# Fitting an antibody to an arginine-rich surface

How can a binder cover a surface crowded with arginines? Charged side chains give up water when buried, so they need well-placed partners in return. That is the problem posed by this mostly helical site on a ferric uptake regulator family protein from Streptomyces.

Target sequence: MITPPRWGCAEWRRENLLAAISEQGGEWTVGRVKQIYRRWLRRHIYRHTIRLDLARLHRDGHLDRHGDGTPRRFYTLRQEGATS

Starting antibody Fv: VH: EVKLHQSGAELVNPGASVKISCKAPGYDSTDYDIEWVKQRPGHGLEWIGEIDLDDGETNYNEKFKDKATFTADTSSNTAYMQLSSLTSDDSAVYYCAKDDTTYWGQGTTVTVSS VL: DIELTQSPSSMYASLGERVTITCKASQDIDEVLNWFQQKPGKSPKTLIYHADELKDGVPSRFSGSGSGQDYSLIISSLEFEDMGIYYCLQLYSKPGTFGGGTKLELK

Predicted starting complex, target first:
Amino acid sequence: MITPPRWGCAEWRRENLLAAISEQGGEWTVGRVKQIYRRWLRRHIYRHTIRLDLARLHRDGHLDRHGDGTPRRFYTLRQEGATS
Amino acid sequence: EVKLHQSGAELVNPGASVKISCKAPGYDSTDYDIEWVKQRPGHGLEWIGEIDLDDGETNYNEKFKDKATFTADTSSNTAYMQLSSLTSDDSAVYYCAKDDTTYWGQGTTVTVSS
Amino acid sequence: DIELTQSPSSMYASLGERVTITCKASQDIDEVLNWFQQKPGKSPKTLIYHADELKDGVPSRFSGSGSGQDYSLIISSLEFEDMGIYYCLQLYSKPGTFGGGTKLELK
Repeated sequence: MITPPRWGCAEWRRENLLAAISEQGGEWTVGRVKQIYRRWLRRHIYRHTIRLDLARLHRDGHLDRHGDGTPRRFYTLRQEGATS
Repeated sequence: EVKLHQSGAELVNPGASVKISCKAPGYDSTDYDIEWVKQRPGHGLEWIGEIDLDDGETNYNEKFKDKATFTADTSSNTAYMQLSSLTSDDSAVYYCAKDDTTYWGQGTTVTVSS
Repeated sequence: DIELTQSPSSMYASLGERVTITCKASQDIDEVLNWFQQKPGKSPKTLIYHADELKDGVPSRFSGSGSGQDYSLIISSLEFEDMGIYYCLQLYSKPGTFGGGTKLELK
């Protein structure tokens, strides 16, 4: 049975964010995520929420974090198991 | 390292206004926010609010919404906080911070005379 | 508003000692908690974000732990330069709120 999506729920938000990152690839900054979240949630989303979502996807092994100690932090999809 | 540069100390009369600047030396995107924090001796630290440099949206602590006003000049990567109708309770050190307080400015002391 | 209760409010410790400072939140803050240090006359210096992530350039003797409502900052072997006041900050819910601070002094 398919349950209606719970818009803005942290689990739903992170699952869909990971799906978008997986589909689109490339470099993901807080600003890039903010643009997608505004469309999905149709409301303001604070940057600290986005930073938490990216940090949790990174902690859980889904993303690689880049740009530590620089003005521009971004994430890329972790290509674990991409080795042959 | 990344440092935020704040404007200098202010000595002001009650009832006046003051405008504090906070410049990020980033020179790259405006993809960040600036938080503002008040510190008084014996009163700890208080989060005043934040401004998003990309779209200018603000979020104020309700306690400060009639006291503080945030603006920004994205061409210079500079955020501003204006404090209005100053009283002695506004005498404090004010900090700006970037990216959920990951980086802090040096602080700006505001002293409201008697 | 979420209240953060730091313990102890002040303490004395010897060089080389393991120091633990706690921060208890009035509700679950899902590890959205920062630790920072402030020395007299200086701006704050962030040590740890998201409860357990050490900021680049911070000595490895600092670590953070915790979940839910209960969080700790640990200094594995106290150095002279570690004296100062330590604060926790939650950014889980607006407005952000700070703990009352823990003053750390040498014995």

All structures and binding effects here come from computation, not experiment. Numbering runs sequentially along each chain. Binder residues are marked VH or VL, and unmarked residues belong to the target. Each mutant is compared with the parent sequence, the best design up to that point.

## 1. VH Asp100Tyr + VL Tyr92Leu + VL Lys94Tyr

Problem: What do these changes to CDR-H3 and CDR-L3 do?

Solution: Predicted affinity decreases. In the parent, VH Asp100 lies against target His48 and forms a salt bridge with Arg51. VL Lys94 rests on Tyr46 and hydrogen-bonds to His48, which VL Tyr92 only grazes. The mutant cannot be placed reliably. Losing the charge beside Arg51 may be responsible, but the mutations are not separated.

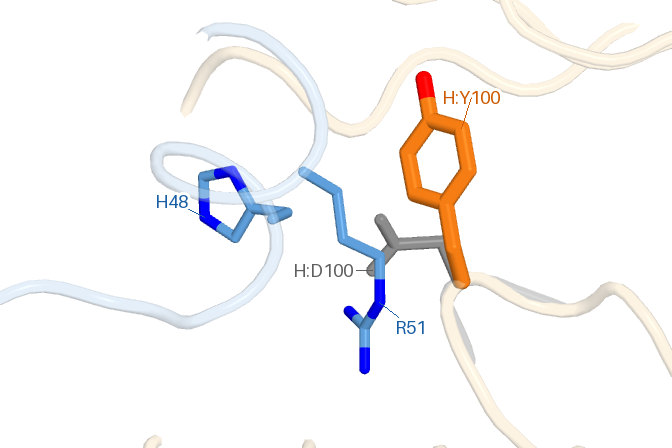
VH Asp100Tyr near target His48 and Arg51, overlaid on the parent's pose, with the old side chain gray, the new one orange and target residues blue. Here and below, any dashes link polar atoms that lie close in one sampled model; the text follows the consensus of the predictions, so the two can differ.

## 2. VH Asp52Glu + VL Glu53Asp + VL Tyr92Leu

Problem: How do acid swaps in both second CDRs fare alongside a CDR-L3 leucine?

Solution: The combination is predicted to be neutral. VH Glu52 keeps the salt bridge to target Lys34 but trades the one to Arg47 for hydrogen bonds to that residue's backbone and to His44. VH Asp54 picks up Lys34 and Arg47, VL Asp53 pairs with Arg65, and VH Glu57 loses Arg38. VL Leu92 remains peripheral. Gains and losses seem to cancel, and the parent stays.

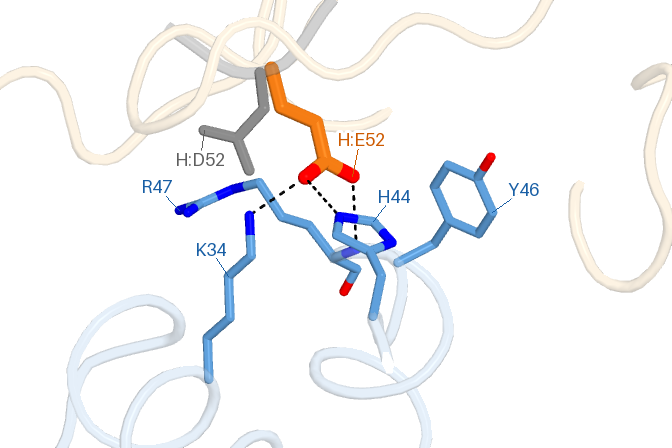
VH Asp52Glu with target Lys34, His44, Tyr46 and Arg47.

## 3. VL Tyr92Trp

Problem: What does a larger ring do in CDR-L3?

Solution: Predicted affinity is essentially unchanged. Where tyrosine brushed target His48, tryptophan contacts Gly8, Arg13, Arg43 and Thr49. However, hydrogen bonds from VH Asp31 to Thr29 and from the VL Leu91 backbone to His48 disappear, perhaps offsetting the added packing. The mutation is not kept.

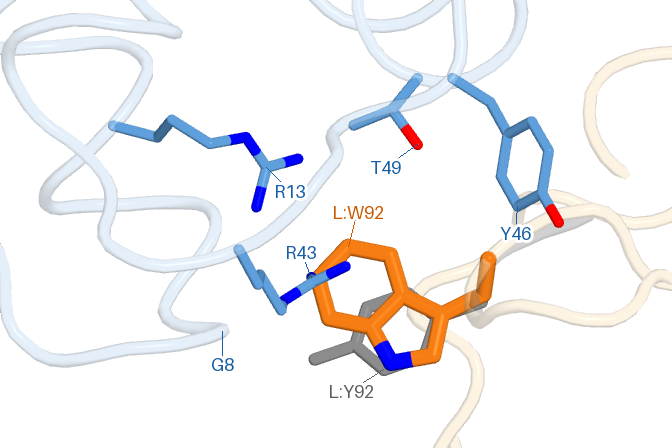
VL Tyr92Trp with target Gly8, Arg13, Arg43, Tyr46 and Thr49, the parent overlaid on the new pose.

## 4. VH Asp100Ala + VL Asp30Lys + VL Glu31Ile

Problem: What follows from replacing acids in CDR-H3 and CDR-L1?

Solution: The mutant is expected to be a much weaker binder, and no dependable pose emerges. It removes the carboxylates linking VH Asp100 to target Arg51 and VL Glu31 to Arg56. It also puts a positive charge at VL position 30, near Arg14. Together these plausibly spoil the charge match.

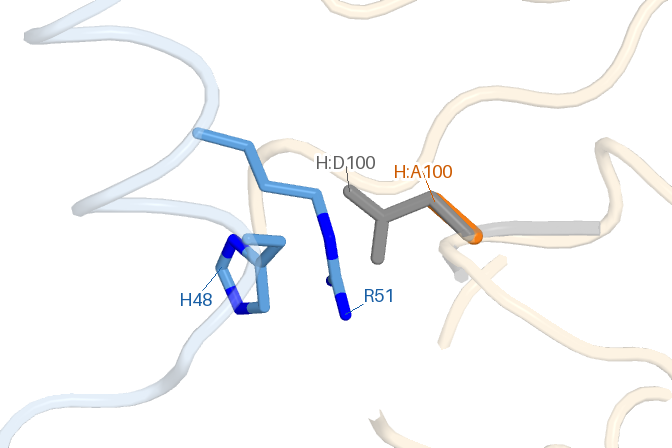
VH Asp100Ala near target His48 and Arg51, overlaid on the parent's pose.

## 5. VH Ser29Tyr + VH Asp33Asn + VL Tyr92Lys

Problem: What comes of altering CDR-H1 and CDR-L3 together?

Solution: Predicted affinity increases, and this mutant becomes the parent sequence. VH Ser29 had no lasting contact, whereas tyrosine lies against target Pro71 and Arg72, which offer surfaces suited to a ring. VH Glu1, Val2 and Pro25 also engage that loop. VH Asn33 still rests on Arg47, but a hydrogen bond replaces its salt bridge to Arg51. VL Lys92 hydrogen-bonds to His48 through its backbone. The new loop packing is a plausible cause, though no mutation is tested alone.

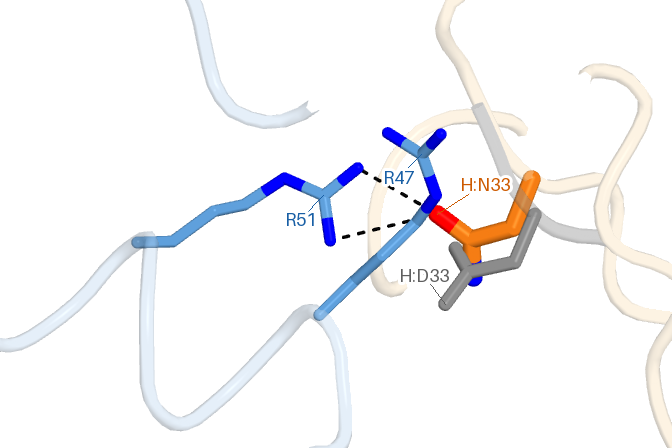
VH Asp33Asn with target Arg47 and Arg51.

## 6. VH Asp31Ser

Problem: What happens when a small hydroxyl replaces this CDR-H1 acid?

Solution: The change is predicted to be strongly deleterious. Aspartate hydrogen-bonds to target Thr29 and the Gly31 backbone while pairing with Arg47. Serine is shorter and uncharged, and probably cannot sustain that network. This mutation alone leaves the binding pose uncertain.

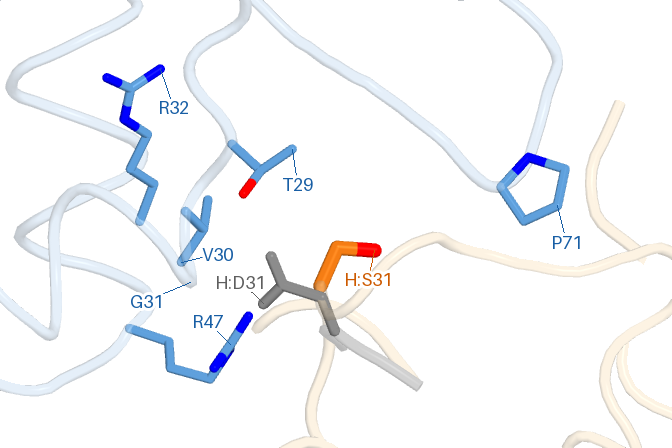
VH Asp31Ser near target Thr29, Val30, Gly31, Arg32, Arg47 and Pro71.

## 7. VH Tyr29Asp + VH Tyr32Asn + VH Tyr103Arg

Problem: How does exchanging tyrosines in CDR-H1 and CDR-H3 affect the design?

Solution: Predicted affinity decreases sharply, with no trustworthy placement. The ring of VH Tyr29, which covered target Pro71 and Arg72, is gone. VH Tyr32 only skimmed Arg47 and Arg51, and VH Tyr103 only skimmed Gly69, but both may support their loops. An added arginine could also be repelled by this basic surface.

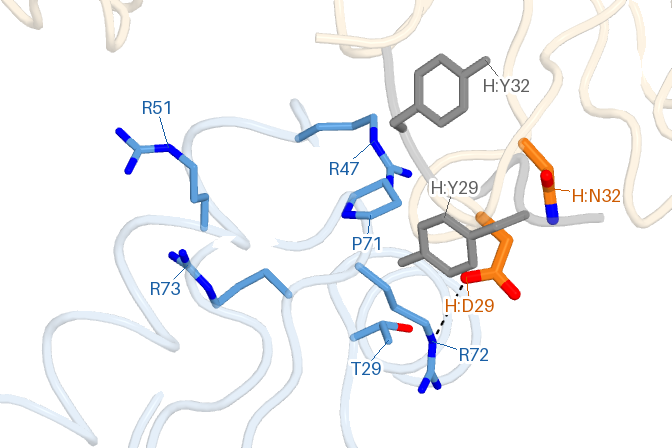
VH Tyr29Asp + VH Tyr32Asn near target Thr29, Arg47, Arg51, Pro71, Arg72 and Arg73.

## 8. VH Asn59His

Problem: What is the effect of histidine at this CDR-H2 position?

Solution: It is predicted to be neutral. The imidazole settles against target Tyr46, which asparagine hardly reached. That contact apparently adds little, and the parent is retained.

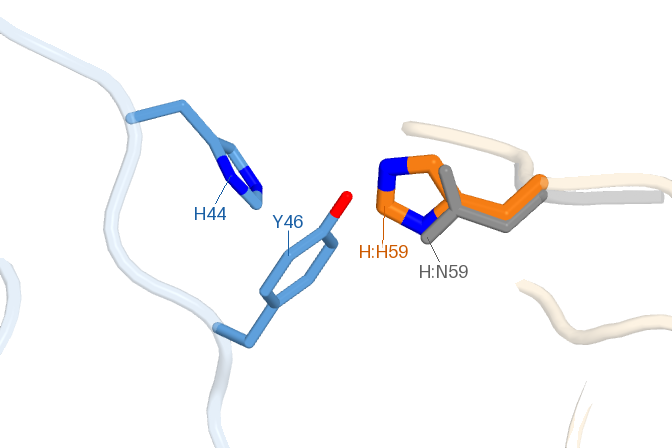
VH Asn59His with target His44 and Tyr46.

## 9. VH Asp31Glu + VL Leu91Tyr + VL Lys94Ser

Problem: How does a longer CDR-H1 acid combine with changes in CDR-L3?

Solution: A far weaker binder is expected, and its pose is unresolved. Glutamate keeps the charge of VH Asp31 but may overshoot target Thr29, Gly31 and Arg47. Tyrosine adds bulk where the VL Leu91 backbone bonds to His48, and serine removes the long VL Lys94 side chain from Tyr46. Any of these could contribute.

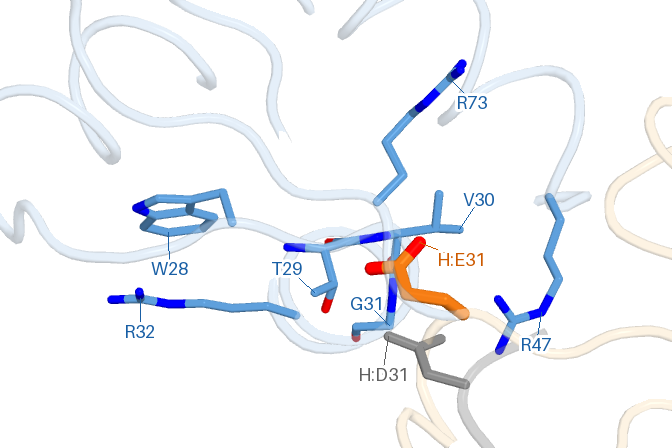
VH Asp31Glu near target Thr29, Gly31, Arg32 and Arg47, overlaid on the parent's pose.

## 10. VL Ile29Val + VL Asp52Glu + VL Gly96Ser

Problem: What does a small change in each VL CDR add up to?

Solution: Predicted affinity falls steeply, and the complex cannot be modelled with confidence. Only VL Asp52 had a steady contact, a salt bridge to target Arg56. A longer acid might disturb it, or serine might restrict CDR-L3 where glycine allowed freedom. The contacts do not settle the cause.

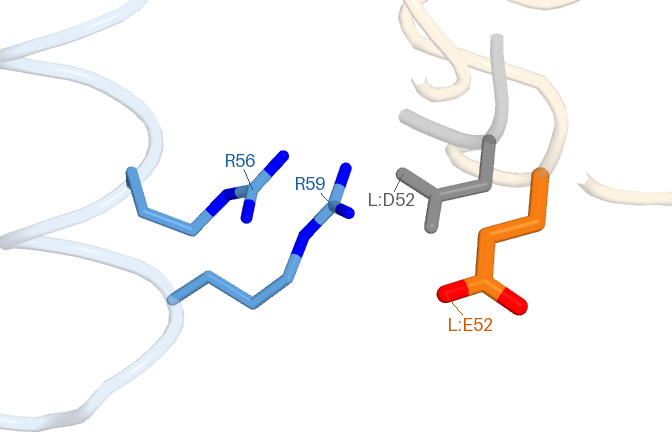
VL Asp52Glu near target Arg56 and Arg59.

## 11. VH Asp31Gln + VH Asp99Gly

Problem: What results from uncharged residues at these CDR-H1 and CDR-H3 positions?

Solution: The pair is predicted to be highly deleterious. Glutamine can hydrogen-bond but cannot reproduce the salt bridge from VH Asp31 to target Arg47. Glycine removes both the packing and the charge that VH Asp99 offers Arg51. No convincing pose remains, consistent with losing anchors on both arginines.

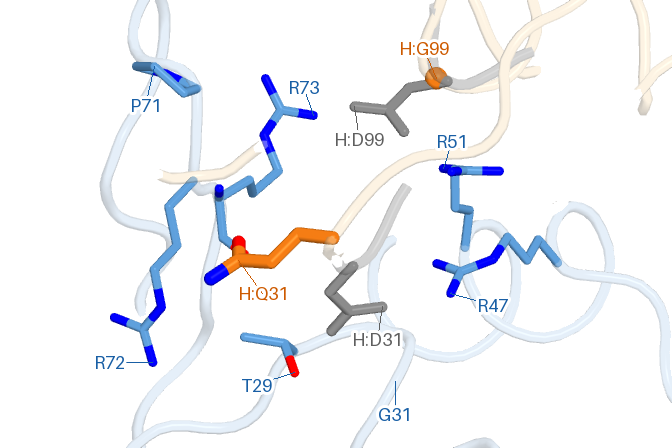
VH Asp31Gln + VH Asp99Gly near target Thr29, Gly31, Arg47 and Arg51, overlaid on the parent's pose.

## 12. VH Thr102Glu

Problem: What does another acid do in CDR-H3?

Solution: The mutant is expected to be a stronger binder and is carried forward. Threonine made no steady contact, while glutamate forms a salt bridge with target Arg73. Its reach and charge appear well suited to this loop arginine. VL Glu53 also gains a salt bridge to Arg56.

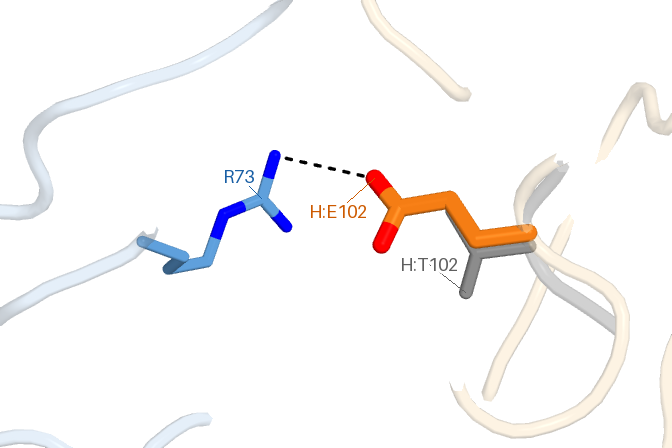
VH Thr102Glu with target Arg73.

## 13. VH Asp99Gly

Problem: How does this CDR-H3 mutation behave on its own?

Solution: Predicted affinity decreases greatly. Glycine scarcely reaches target Arg51, so the packing and salt bridge are lost. CDR-H1 contacts shift too: VH Asp31 loses its salt bridge to Arg47, and VH Pro25 and Tyr29 leave Pro71. New contacts with Thr29, Arg47 and Arg72 do not compensate. VH Asp99 may therefore help position the wider interface.

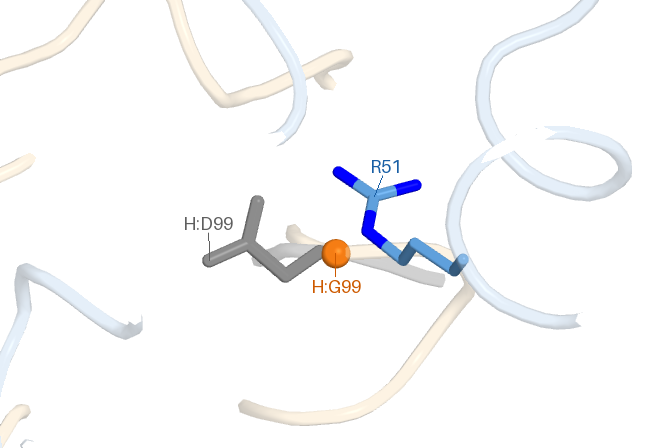
VH Asp99Gly with target Arg51.

## 14. VH Gly26Asn + VL Asp30Pro

Problem: What do these mutations in CDR-H1 and CDR-L1 bring?

Solution: They are predicted to be deleterious. VH position 26 loses its faint contact with target Pro71. VL position 30, previously brushing Leu52, makes a backbone hydrogen bond to Arg43 in a different binding pose. Removing glycine and adding proline both restrict the backbone, which may explain the rearrangement.

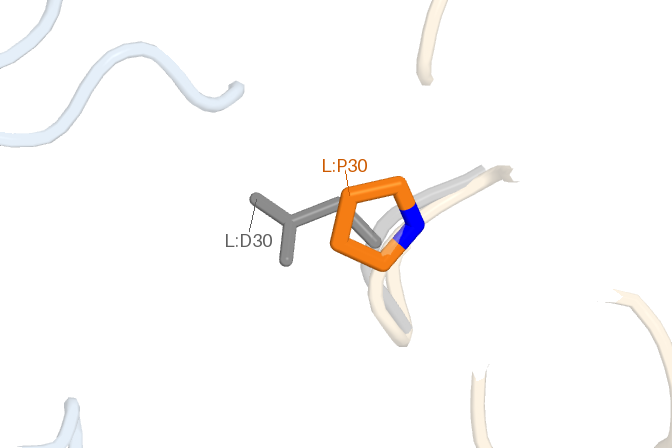
VL Asp30Pro, with the parent overlaid on the new pose and no target residue close enough to draw.

## 15. VL Ile29Val + VL Val32Thr

Problem: How do these similar-sized replacements in CDR-L1 fare?

Solution: The pair is predicted to be beneficial and enters the parent sequence. VL position 29 still makes no steady contact, and VL Thr32 rests on target His48 as valine did. VH Asp100 gains packing against Arg51, while VL Glu53 loses its bridge to Arg56. These shifts do not clearly explain the gain. They do show that VL Val29 can be tolerated, so it is a less likely cause of mutant 10's decline.

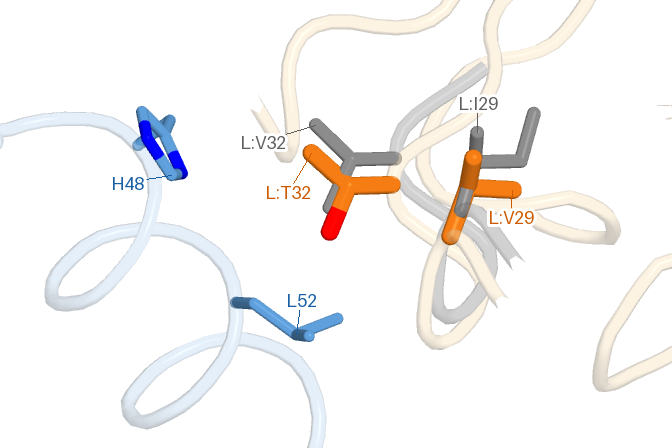
VL Ile29Val + VL Val32Thr with target His48 and Leu52.

## 16. VH Asp31Phe + VH Asp99Val + VL Asp28His

Problem: What happens when hydrophobic residues and a histidine replace these aspartates?

Solution: Much weaker binding is predicted, without a reliable pose. Phenylalanine and valine cannot supply the VH salt bridges to target Arg47 and Arg51, or the side-chain hydrogen bonds near Thr29. VL Asp28 had no stable contact, so the VH mutations are the likelier causes.

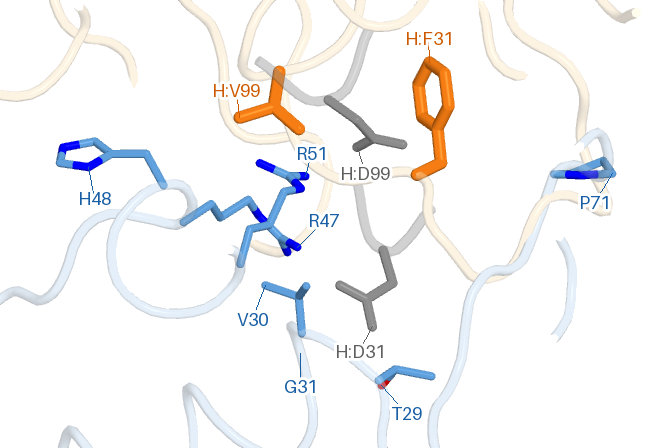
VH Asp31Phe + VH Asp99Val near target Thr29, Gly31, Arg47, His48 and Arg51, overlaid on the parent's pose.

## 17. VH Tyr32Thr + VL Glu31Ser

Problem: What is the effect of small hydroxyl side chains in CDR-H1 and CDR-L1?

Solution: Predicted affinity decreases. VL Ser31 offers target Arg56 a hydrogen bond in place of a salt bridge. VH position 32 still only grazes Arg47, yet VH Tyr29 loses Arg72 and VH Tyr103 loses its hydrogen bond to the Gly69 backbone. Both lost charge and reduced loop support could matter.

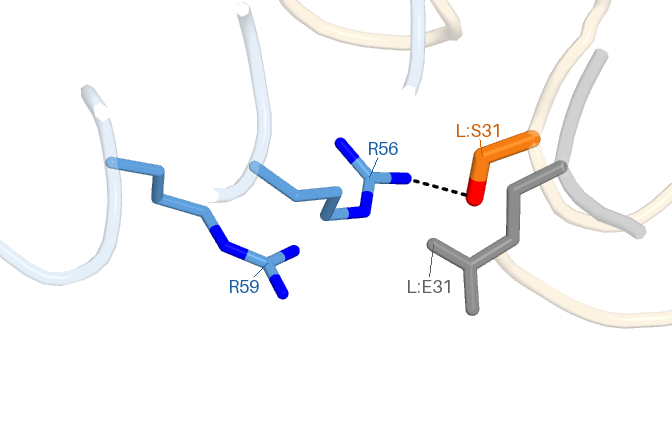
VL Glu31Ser with target Arg56 and Arg59.

## What this target wants

Mutant 15 is the best design overall, combining VH Ser29Tyr + Asp33Asn + Thr102Glu with VL Ile29Val + Val32Thr + Tyr92Lys. It is expected to be a much stronger binder than the start, although its modelled interface is only moderately confident.

Final sequence: VH: EVKLHQSGAELVNPGASVKISCKAPGYDYTDYNIEWVKQRPGHGLEWIGEIDLDDGETNYNEKFKDKATFTADTSSNTAYMQLSSLTSDDSAVYYCAKDDTEYWGQGTTVTVSS VL: DIELTQSPSSMYASLGERVTITCKASQDVDETLNWFQQKPGKSPKTLIYHADELKDGVPSRFSGSGSGQDYSLIISSLEFEDMGIYYCLQLKSKPGTFGGGTKLELK

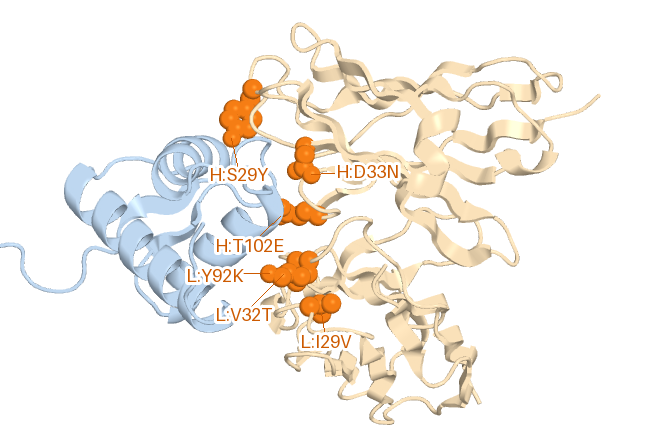
The final complex, with the target pale blue, the binder pale orange and side chains that differ from the start as orange spheres.

The predictions favor acids placed against specific basic residues. The clearest evidence supports VH Asp31 at target Thr29, Gly31 and Arg47, VH Asp99 at Arg51, and VH Glu102 at Arg73. VH Asp100 also meets Arg51, while VH Asp52, Asp55 and Glu57 cover Lys34, Arg38 and Arg47. VL Glu31, Asp52 and Glu53 pair with Arg56, Arg59 and Arg65, respectively.

Uncharged contacts complete the favored design: aromatic VH Tyr29 on Pro71 and Arg72, polar VH Asn33 at Arg51, and small VL Thr32 against His48. Extra ring contacts at VH position 59 or VL position 92 bring no predicted gain.

The predictions argue against replacing VH Asp31 or Asp99 and, less directly, against removing VH Asp100, VL Glu31 or the CDR-H1 tyrosines. Above all, they favor keeping the carboxylates that anchor target Arg47 and Arg51.